The target is the competence protein TfoX from Bradyrhizobium, possibly just one domain of it.

Target sequence: MDRDFLIDLFADFGPVTIRKMFSGFGISADGTNFALALRAGLYFRADEQTIPQFEAEGSTPFQYQTRAKTVTVNSYWQLPARLFDDSEELAEWARAALAAAQRAALRKRPKVGKAAKAVAKRPAPKRKPAKRNARA

Starting minibinder: SISNSPPVKAFEELFLRVRREMEAFLSGSGPGQFDEEAAYRELKAVIVAGDLSPEDVRAVYEAHAPSGLKPMVAALIRAAAEHRARRAQ

Folding the sequences together gives this model.
């Protein structure tokens, strides 16, 4: 993927800023990075609100190797391949990725008395219904 | 293994800071940008100032680096080799 391809890919989403990296490209809108174009594919920022739609498409999170282990980056999930041919739906997914990135930014901003909202209390994932609620 | 010399330790400390910044960016801890070009320039300046060998740079990378920094580290190893070749002229 090169810069011109990425600009065209996001045409229905709107203007993006593309920064060259040694590993590929970082893709931003409104000053917020929401996607990474890497050798392994195009990855969109994701969070608990959007991960289910990636899972429904059989997508996976970005992974990389260190000497000790494989690290899973749960905040970036691979764009389903079918969306490369559907710029209008891709734009919807891109807007959701930007929103996820913006939600993360609001949680990161230092505030007096603000606690991290990493809700770690979850049930064992039980297939209680098709609509899975992984909250314990 | 990583040398205990002060210039190599300075490089290692900066590399670990850069790695933490990249990991924070990837973990989704905010909308922040990871400025890989700025990180490269800072790391290269430390390599040159401390006259680090390509082997020193490689040792720090292999002890600490995730694969996401591999292309940048390859460039740093080349920069160390080029700097030393110029000194030997």
């Amino acid at each position: 993927m090169d810069r011109d391809f990425l600009i065209d890919l996001f045409a229905d989403f709107g203007p993006v800023t593309i920064r060259k990296m040694f590993s590929g490209f970082g893709i931003s809108a409104d000053g917020t990075n929401f996607a990474l174009a890497l050798r392994a594919g195009l990855y969109f920022r994701a969070d608990e609100q959007t991960i289910p739609q990636f899972e429904a498409e059989g997508s996976t999170p970005f992974q990389y190797q260190t000497r000790a282990k494989t690290v899973t980056v749960n905040s970036y999930w691979q764009l389903p391949a079918r969306l490369f041919d559907d710029s209008e739906e891709l734009a919807e997914w891109a807007r959701a990725a930007l929103a996820a990135a913006q939600r993360a930014a609001l949680r990161k901003r230092p505030k007096v008395g603000k606690a991290a909202k990493a809700v770690a209390k979850r049930p064992a994932p039980k297939r209680k219904p098709a609509k899975r609620n992984a909250r314990a | 293994s990583i040398s205990n010399s002060p210039p190599v330790k300075a490089f290692e400390e900066l590399f670990l800071r850069v790695r933490r910044e990249m990991e924070a960016f990837l973990s989704g801890s905010g909308p922040g940008q990871f400025d890989e070009e700025a990180a490269y320039r800072e790391l290269k300046a430390v390599i040159v100032a401390g006259d680090l060998s390509p082997e020193d740079v490689r040792a720090v990378y292999e002890a600490h680096a995730p694969s996401g920094l591999k292309p940048m580290v390859a460039a740093l190893i080349r920069a160390a080799a080029e700097h030393r070749a110029r000194r030997a002229q």

Nothing here has been measured: all structures and effects on binding are computed predictions.

## Step 1: L26I/G28S

Q: Binder L26 rests against target V73, and its backbone hydrogen-bonds to target S75. Binder G28, in the next loop, grazes target R45, S75 and A104. What does L26I/G28S do?

A: The pair is predicted to be harmful and is dropped. The variant has no reliable pose, so neither replacement can be singled out.

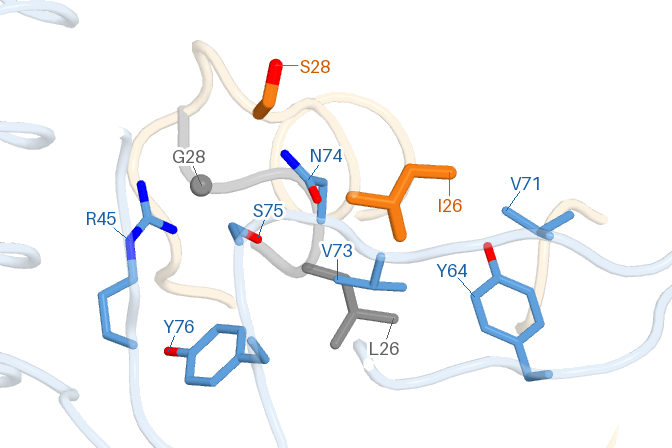
L26I/G28S near target R45, V73 and S75, with old side chains in gray, new ones in orange and target residues in blue. Here and below, any dashes link polar atoms that lie close in one sampled model; some don't hold up in repeat predictions, and the text doesn't count them.

## Step 2: S67T/A75F

Q: In the binder's fourth helix, S67 hydrogen-bonds to the backbone of target Q65, and A75 touches target F22. How does the bulkier S67T/A75F fare?

A: It is about level by the score, and the starting sequence remains the working design. Its placement is too uncertain to show whether either side chain fits.

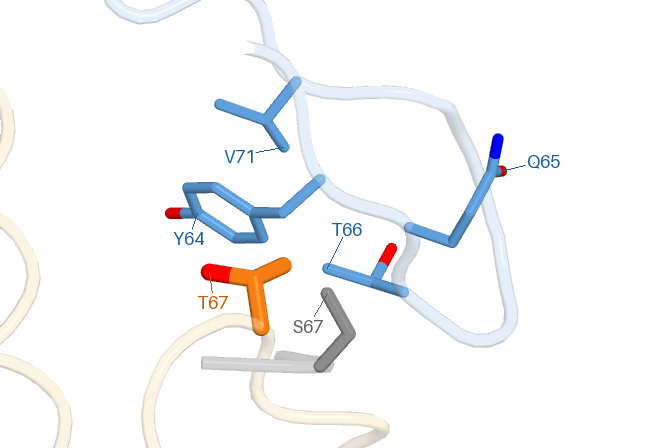
S67T, overlaid on the earlier pose, near target Y64, Q65 and T66.

## Step 3: G68V/K70E

Q: In the same helix, binder G68 makes a backbone hydrogen bond to target S23, while K70 has no lasting target contact. What comes of G68V/K70E?

A: The modelled interface improves greatly, and both replacements enter the working design. V68 keeps the hydrogen bond and packs against target F62 and Y64; E70 stays clear. Covering aromatic rings with a nonpolar side chain is the likely benefit, though the charge reversal may also contribute.

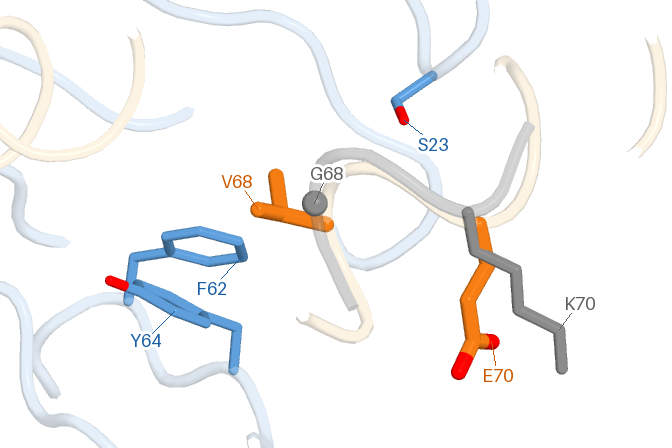
G68V/K70E with target S23, F62 and Y64.

## Step 4: P66V

Q: Binder P66, in the loop before that helix, leans on target Y64. What happens with P66V?

A: It is predicted to improve binding and is kept. V66 still meets Y64, binder E23 now packs there too, and binder A65 gains a backbone hydrogen bond with target R67. Removing proline's ring may let the loop settle against the target's backbone.

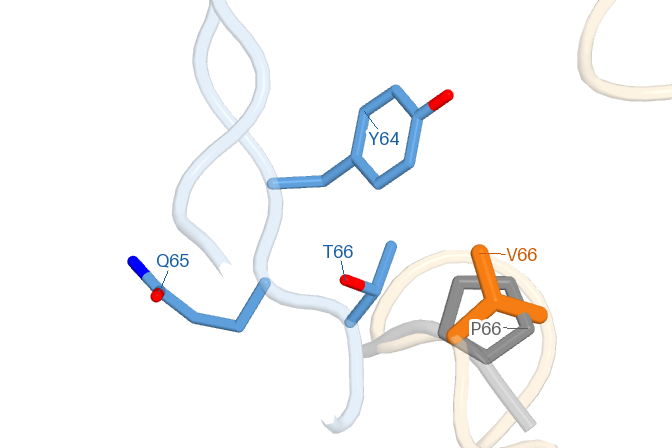
P66V beside target Y64, Q65 and T66.

## Step 5: R78E

Q: Binder R78, farther along the fourth helix, has no persistent contact with the target. Does reversing its charge with R78E matter?

A: The replacement is predicted to be harmless, but brings no gain and is left out. E78 also stays off the target, which probably explains the indifference.

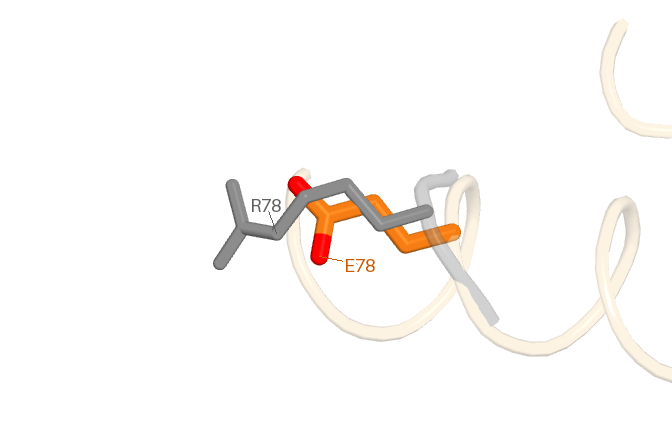
R78E, with no target residue close enough to draw.

## Step 6: V68I/P71V

Q: Binder V68 packs against target F62 and Y64, and binder P71 against target F22 and S23. What does V68I/P71V bring?

A: Predicted binding is essentially unchanged, and the working design stands. I68 holds F62 and the backbone bond to S23 but trades Y64 for target L36, while V71 touches only F22. The site seems to accept similar nonpolar shapes, unless the two effects cancel.

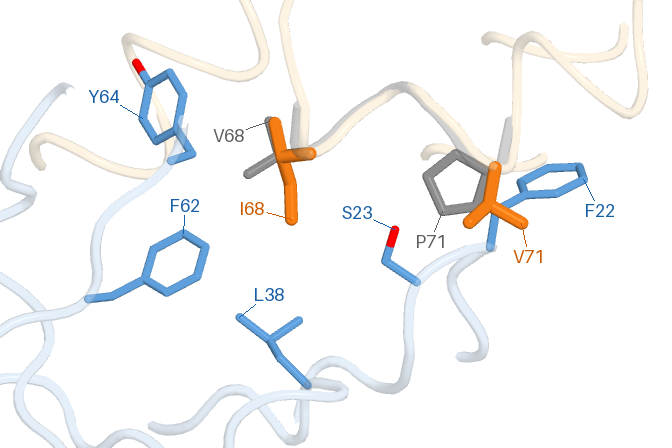
V68I/P71V among target F22, S23, F62 and Y64.

## Step 7: M22A

Q: M22, in the binder's first helix, only brushes target M21. What follows from trimming it with M22A?

A: This is expected to help, and it joins the working design. Binder A22, F25 and L26 now all pack against target F22, and F25 also reaches target M21. Binder E36 and Y40 give up their packing on F22, and V68 loses its bond to target S23. The smaller side chain apparently makes room for the target's ring against the first helix.

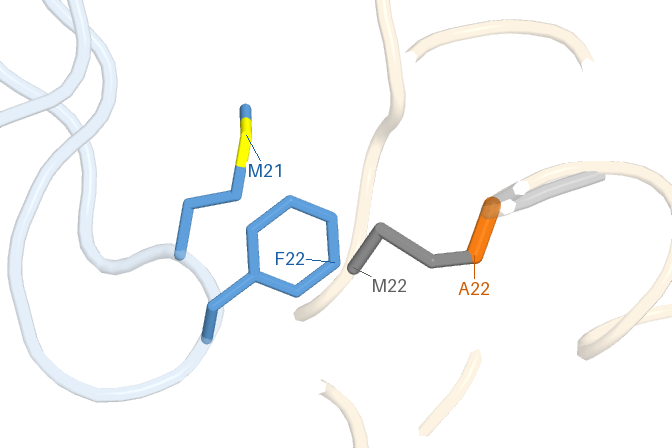
M22A next to target M21 and F22.

## Step 8: S27R

Q: Binder S27, at the end of the first helix, lightly touches target S75. How does the long, positive side chain of S27R do?

A: The modelled interface deteriorates, so serine stays. R27 merely skims target R45 and S75, while target F22 shifts from binder A22 and F25 back to E36 and Y40. Repulsion from R45 is possible, but undoing the previous step's packing may matter more.

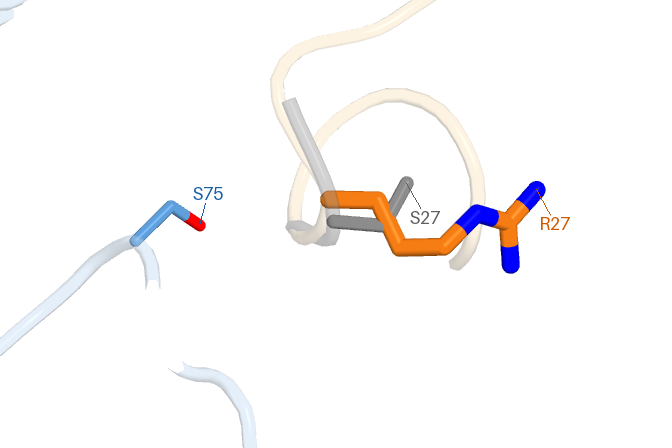
S27R near target S75.

## Step 9: L26S/S67L

Q: Binder L26 now nestles against target F22, Y64 and V73, and binder S67 makes several hydrogen bonds to target Q65. What is the effect of L26S/S67L?

A: It is predicted to impair binding severely and is discarded. No dependable pose emerges. Serine lacks leucine's nonpolar bulk, and leucine lacks serine's hydroxyl, so either replacement could be responsible.

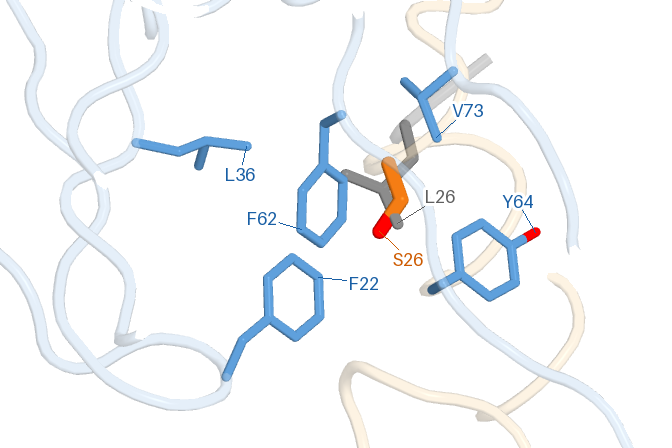
L26S, overlaid on the earlier pose, among target F22, L36, F62, Y64 and V73.

## Step 10: E36F/E37Q

Q: In the binder's second helix, E36 lies against target M21 and hydrogen-bonds to the backbone of target F22, while E37 grazes target K20. Where does E36F/E37Q lead?

A: The variant is far inferior by the score and is set aside. F36 still touches M21 but cannot make glutamate's hydrogen bond, and binder F34 loses contact with M21. Q37 packs against K20 and F22. The missing bond is a plausible cause, though this pair alone cannot establish it.

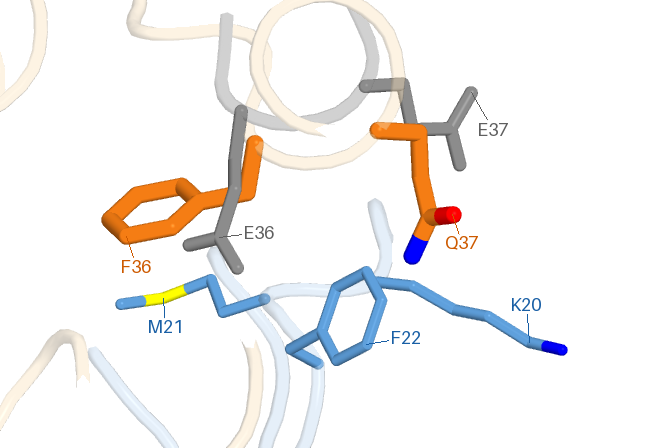
E36F/E37Q beside target K20, M21 and F22.

## Step 11: P71L

Q: Binder P71 now sits against target S23. What does the larger side chain of P71L do?

A: It is expected to hurt, and proline is retained. L71 packs against target F22, as do binder E36, Y40 and M72, while binder A22 and F25 lose hold of it. Leucine may draw the ring away from its seat on the first helix.

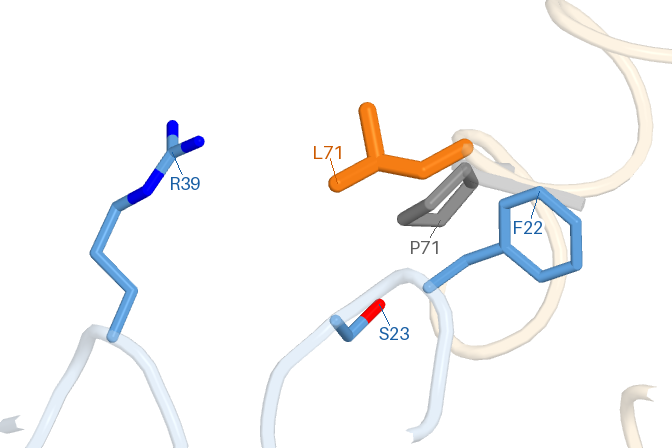
P71L with target F22, S23 and R39.

## Step 12: R19K

Q: Binder R19, in the first helix, just reaches target T66. Does R19K, which keeps the charge, make a difference?

A: The modelled interface is about as good as before, and the replacement is not adopted. K19 has no stable target contact, and binder E23 loses its hydrogen bond to target Y64. Neither interaction appears to count for much.

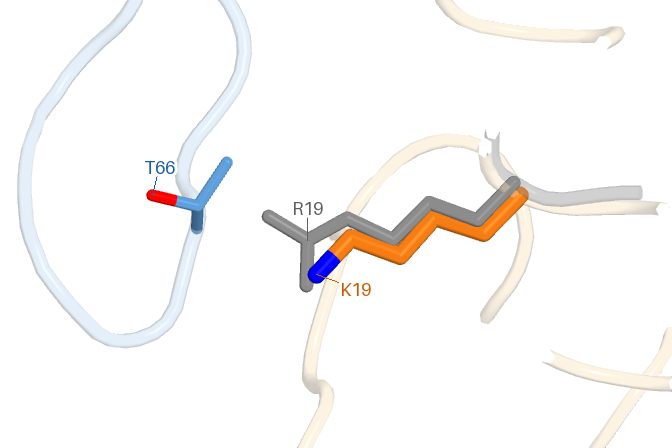
R19K near target T66.

## Step 13: E23V

Q: Binder E23 both packs against and hydrogen-bonds to target Y64. What happens with the short, nonpolar side chain of E23V?

A: It is predicted to be harmless, with no advantage, so E23 remains. V23 only glances off Y64. As in the previous step, the hydrogen bond seems dispensable, perhaps because water can replace it.

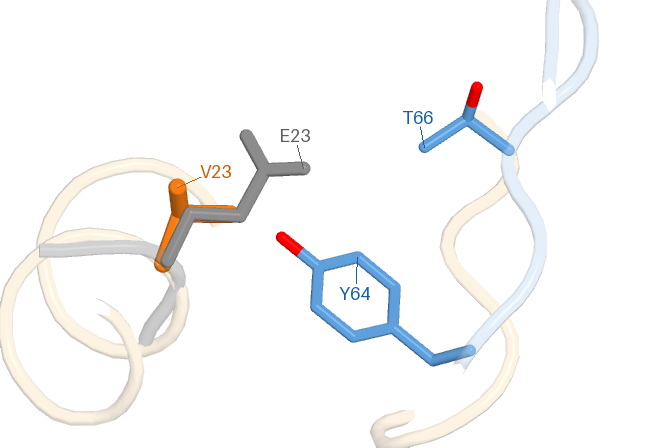
E23V beside target Y64 and T66.

## Step 14: A63V

Q: Binder A63, in the third helix, makes faint contact with target R67. What does the extra bulk of A63V change?

A: The two designs are roughly tied by the score, and alanine stays. V63 touches R67 just as faintly, suggesting a position too peripheral for added bulk to matter.

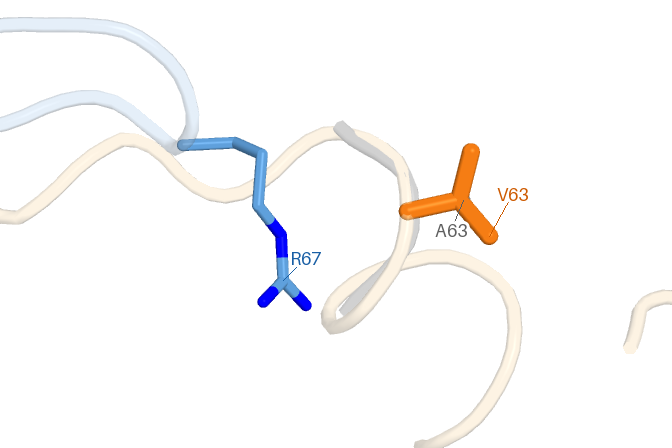
A63V near target R67.

## Step 15: L26E/P71R

Q: Binder L26 packs against target F22, Y64 and V73, and binder P71 against target S23. How does L26E/P71R, which charges both positions, fare?

A: It is predicted to be very harmful and is rejected. The variant cannot be placed with confidence. Burying glutamate among nonpolar groups is probably costly, but R71 may share the blame, since leucine there was also unfavorable.

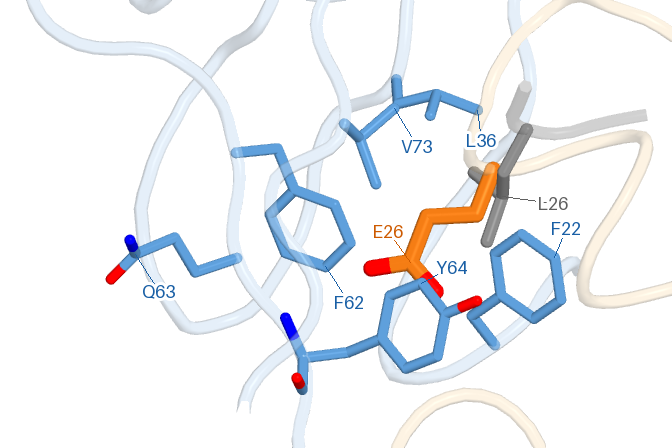
L26E, overlaid on the earlier pose, among target F22, L36, F62, Y64 and V73.

## Step 16: E37Q

Q: Binder E37 has only a glancing contact with target K20. What does E37Q do by itself?

A: Predicted binding hardly moves, and the working design is unchanged. Q37 grazes K20 in the same way, so the charge seems unimportant. This points to E36F as the main cause of the loss in step 10.

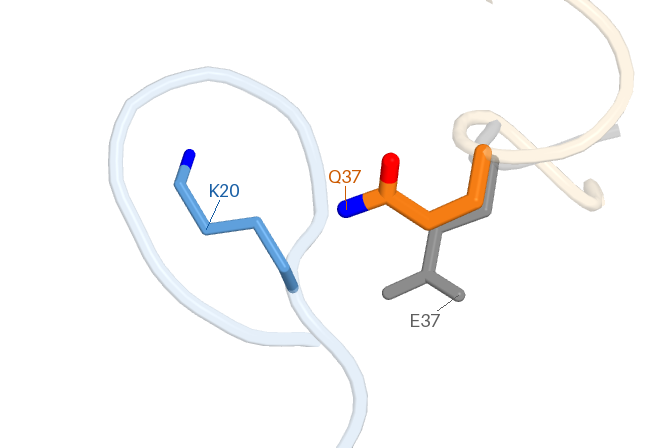
E37Q near target K20.

## Step 17: G28K/A65F

Q: Two binder loop residues make backbone hydrogen bonds, G28 to target K108 and A65 to target R67. What results from G28K/A65F?

A: The modelled interface deteriorates, and neither replacement is kept. The backbone of K28 bonds to target R45 instead, and F65 packs against target Q65 and T66 but loses the bond to R67. Target F22 again leaves binder A22 and F25. Either bulky side chain might be disturbing the fit.

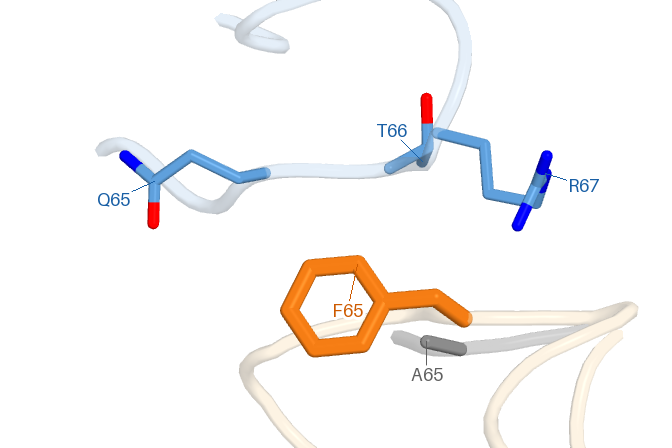
A65F beside target Q65, T66 and R67.

## What this target wants

The best design carries M22A/P66V/G68V/K70E. It is far superior to the start by the score, and its interface is predicted with confidence.

Final minibinder: SISNSPPVKAFEELFLRVRREAEAFLSGSGPGQFDEEAAYRELKAVIVAGDLSPEDVRAVYEAHAVSVLEPMVAALIRAAAEHRARRAQ

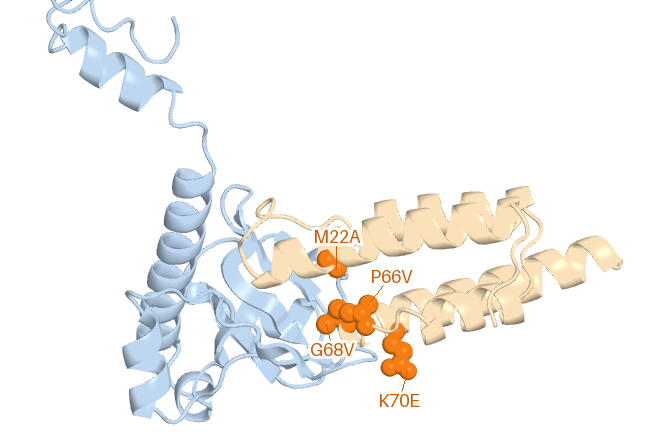
The whole final complex, with the target in pale blue, the binder in pale orange and side chains that differ from the start as orange spheres.

The predictions favor nonpolar cover for target M21, F22, F62 and Y64. Binder A22, F25, L26, F34, V68 and L69 gather around target F22, with a small residue preferred at binder position 22. Valine suits binder positions 66 and 68, both against target Y64. Leucine is the safest choice at binder position 26, although its alternatives were only tried in pairs.

Around this core, the predictions favor hydrogen bonds to the target's backbone: binder E36 to target F22, binder S67 to target Q65, and binder A65 to target R67. Binder positions 19, 23, 37, 63 and 78 tolerate the replacements tried, without gain.

The models argue against an aromatic ring at binder position 36, leucine at 71, arginine at 27, and enlarging 28 and 65 together. The last three share a warning sign: target F22 slips away from A22 and F25 on the binder's first helix.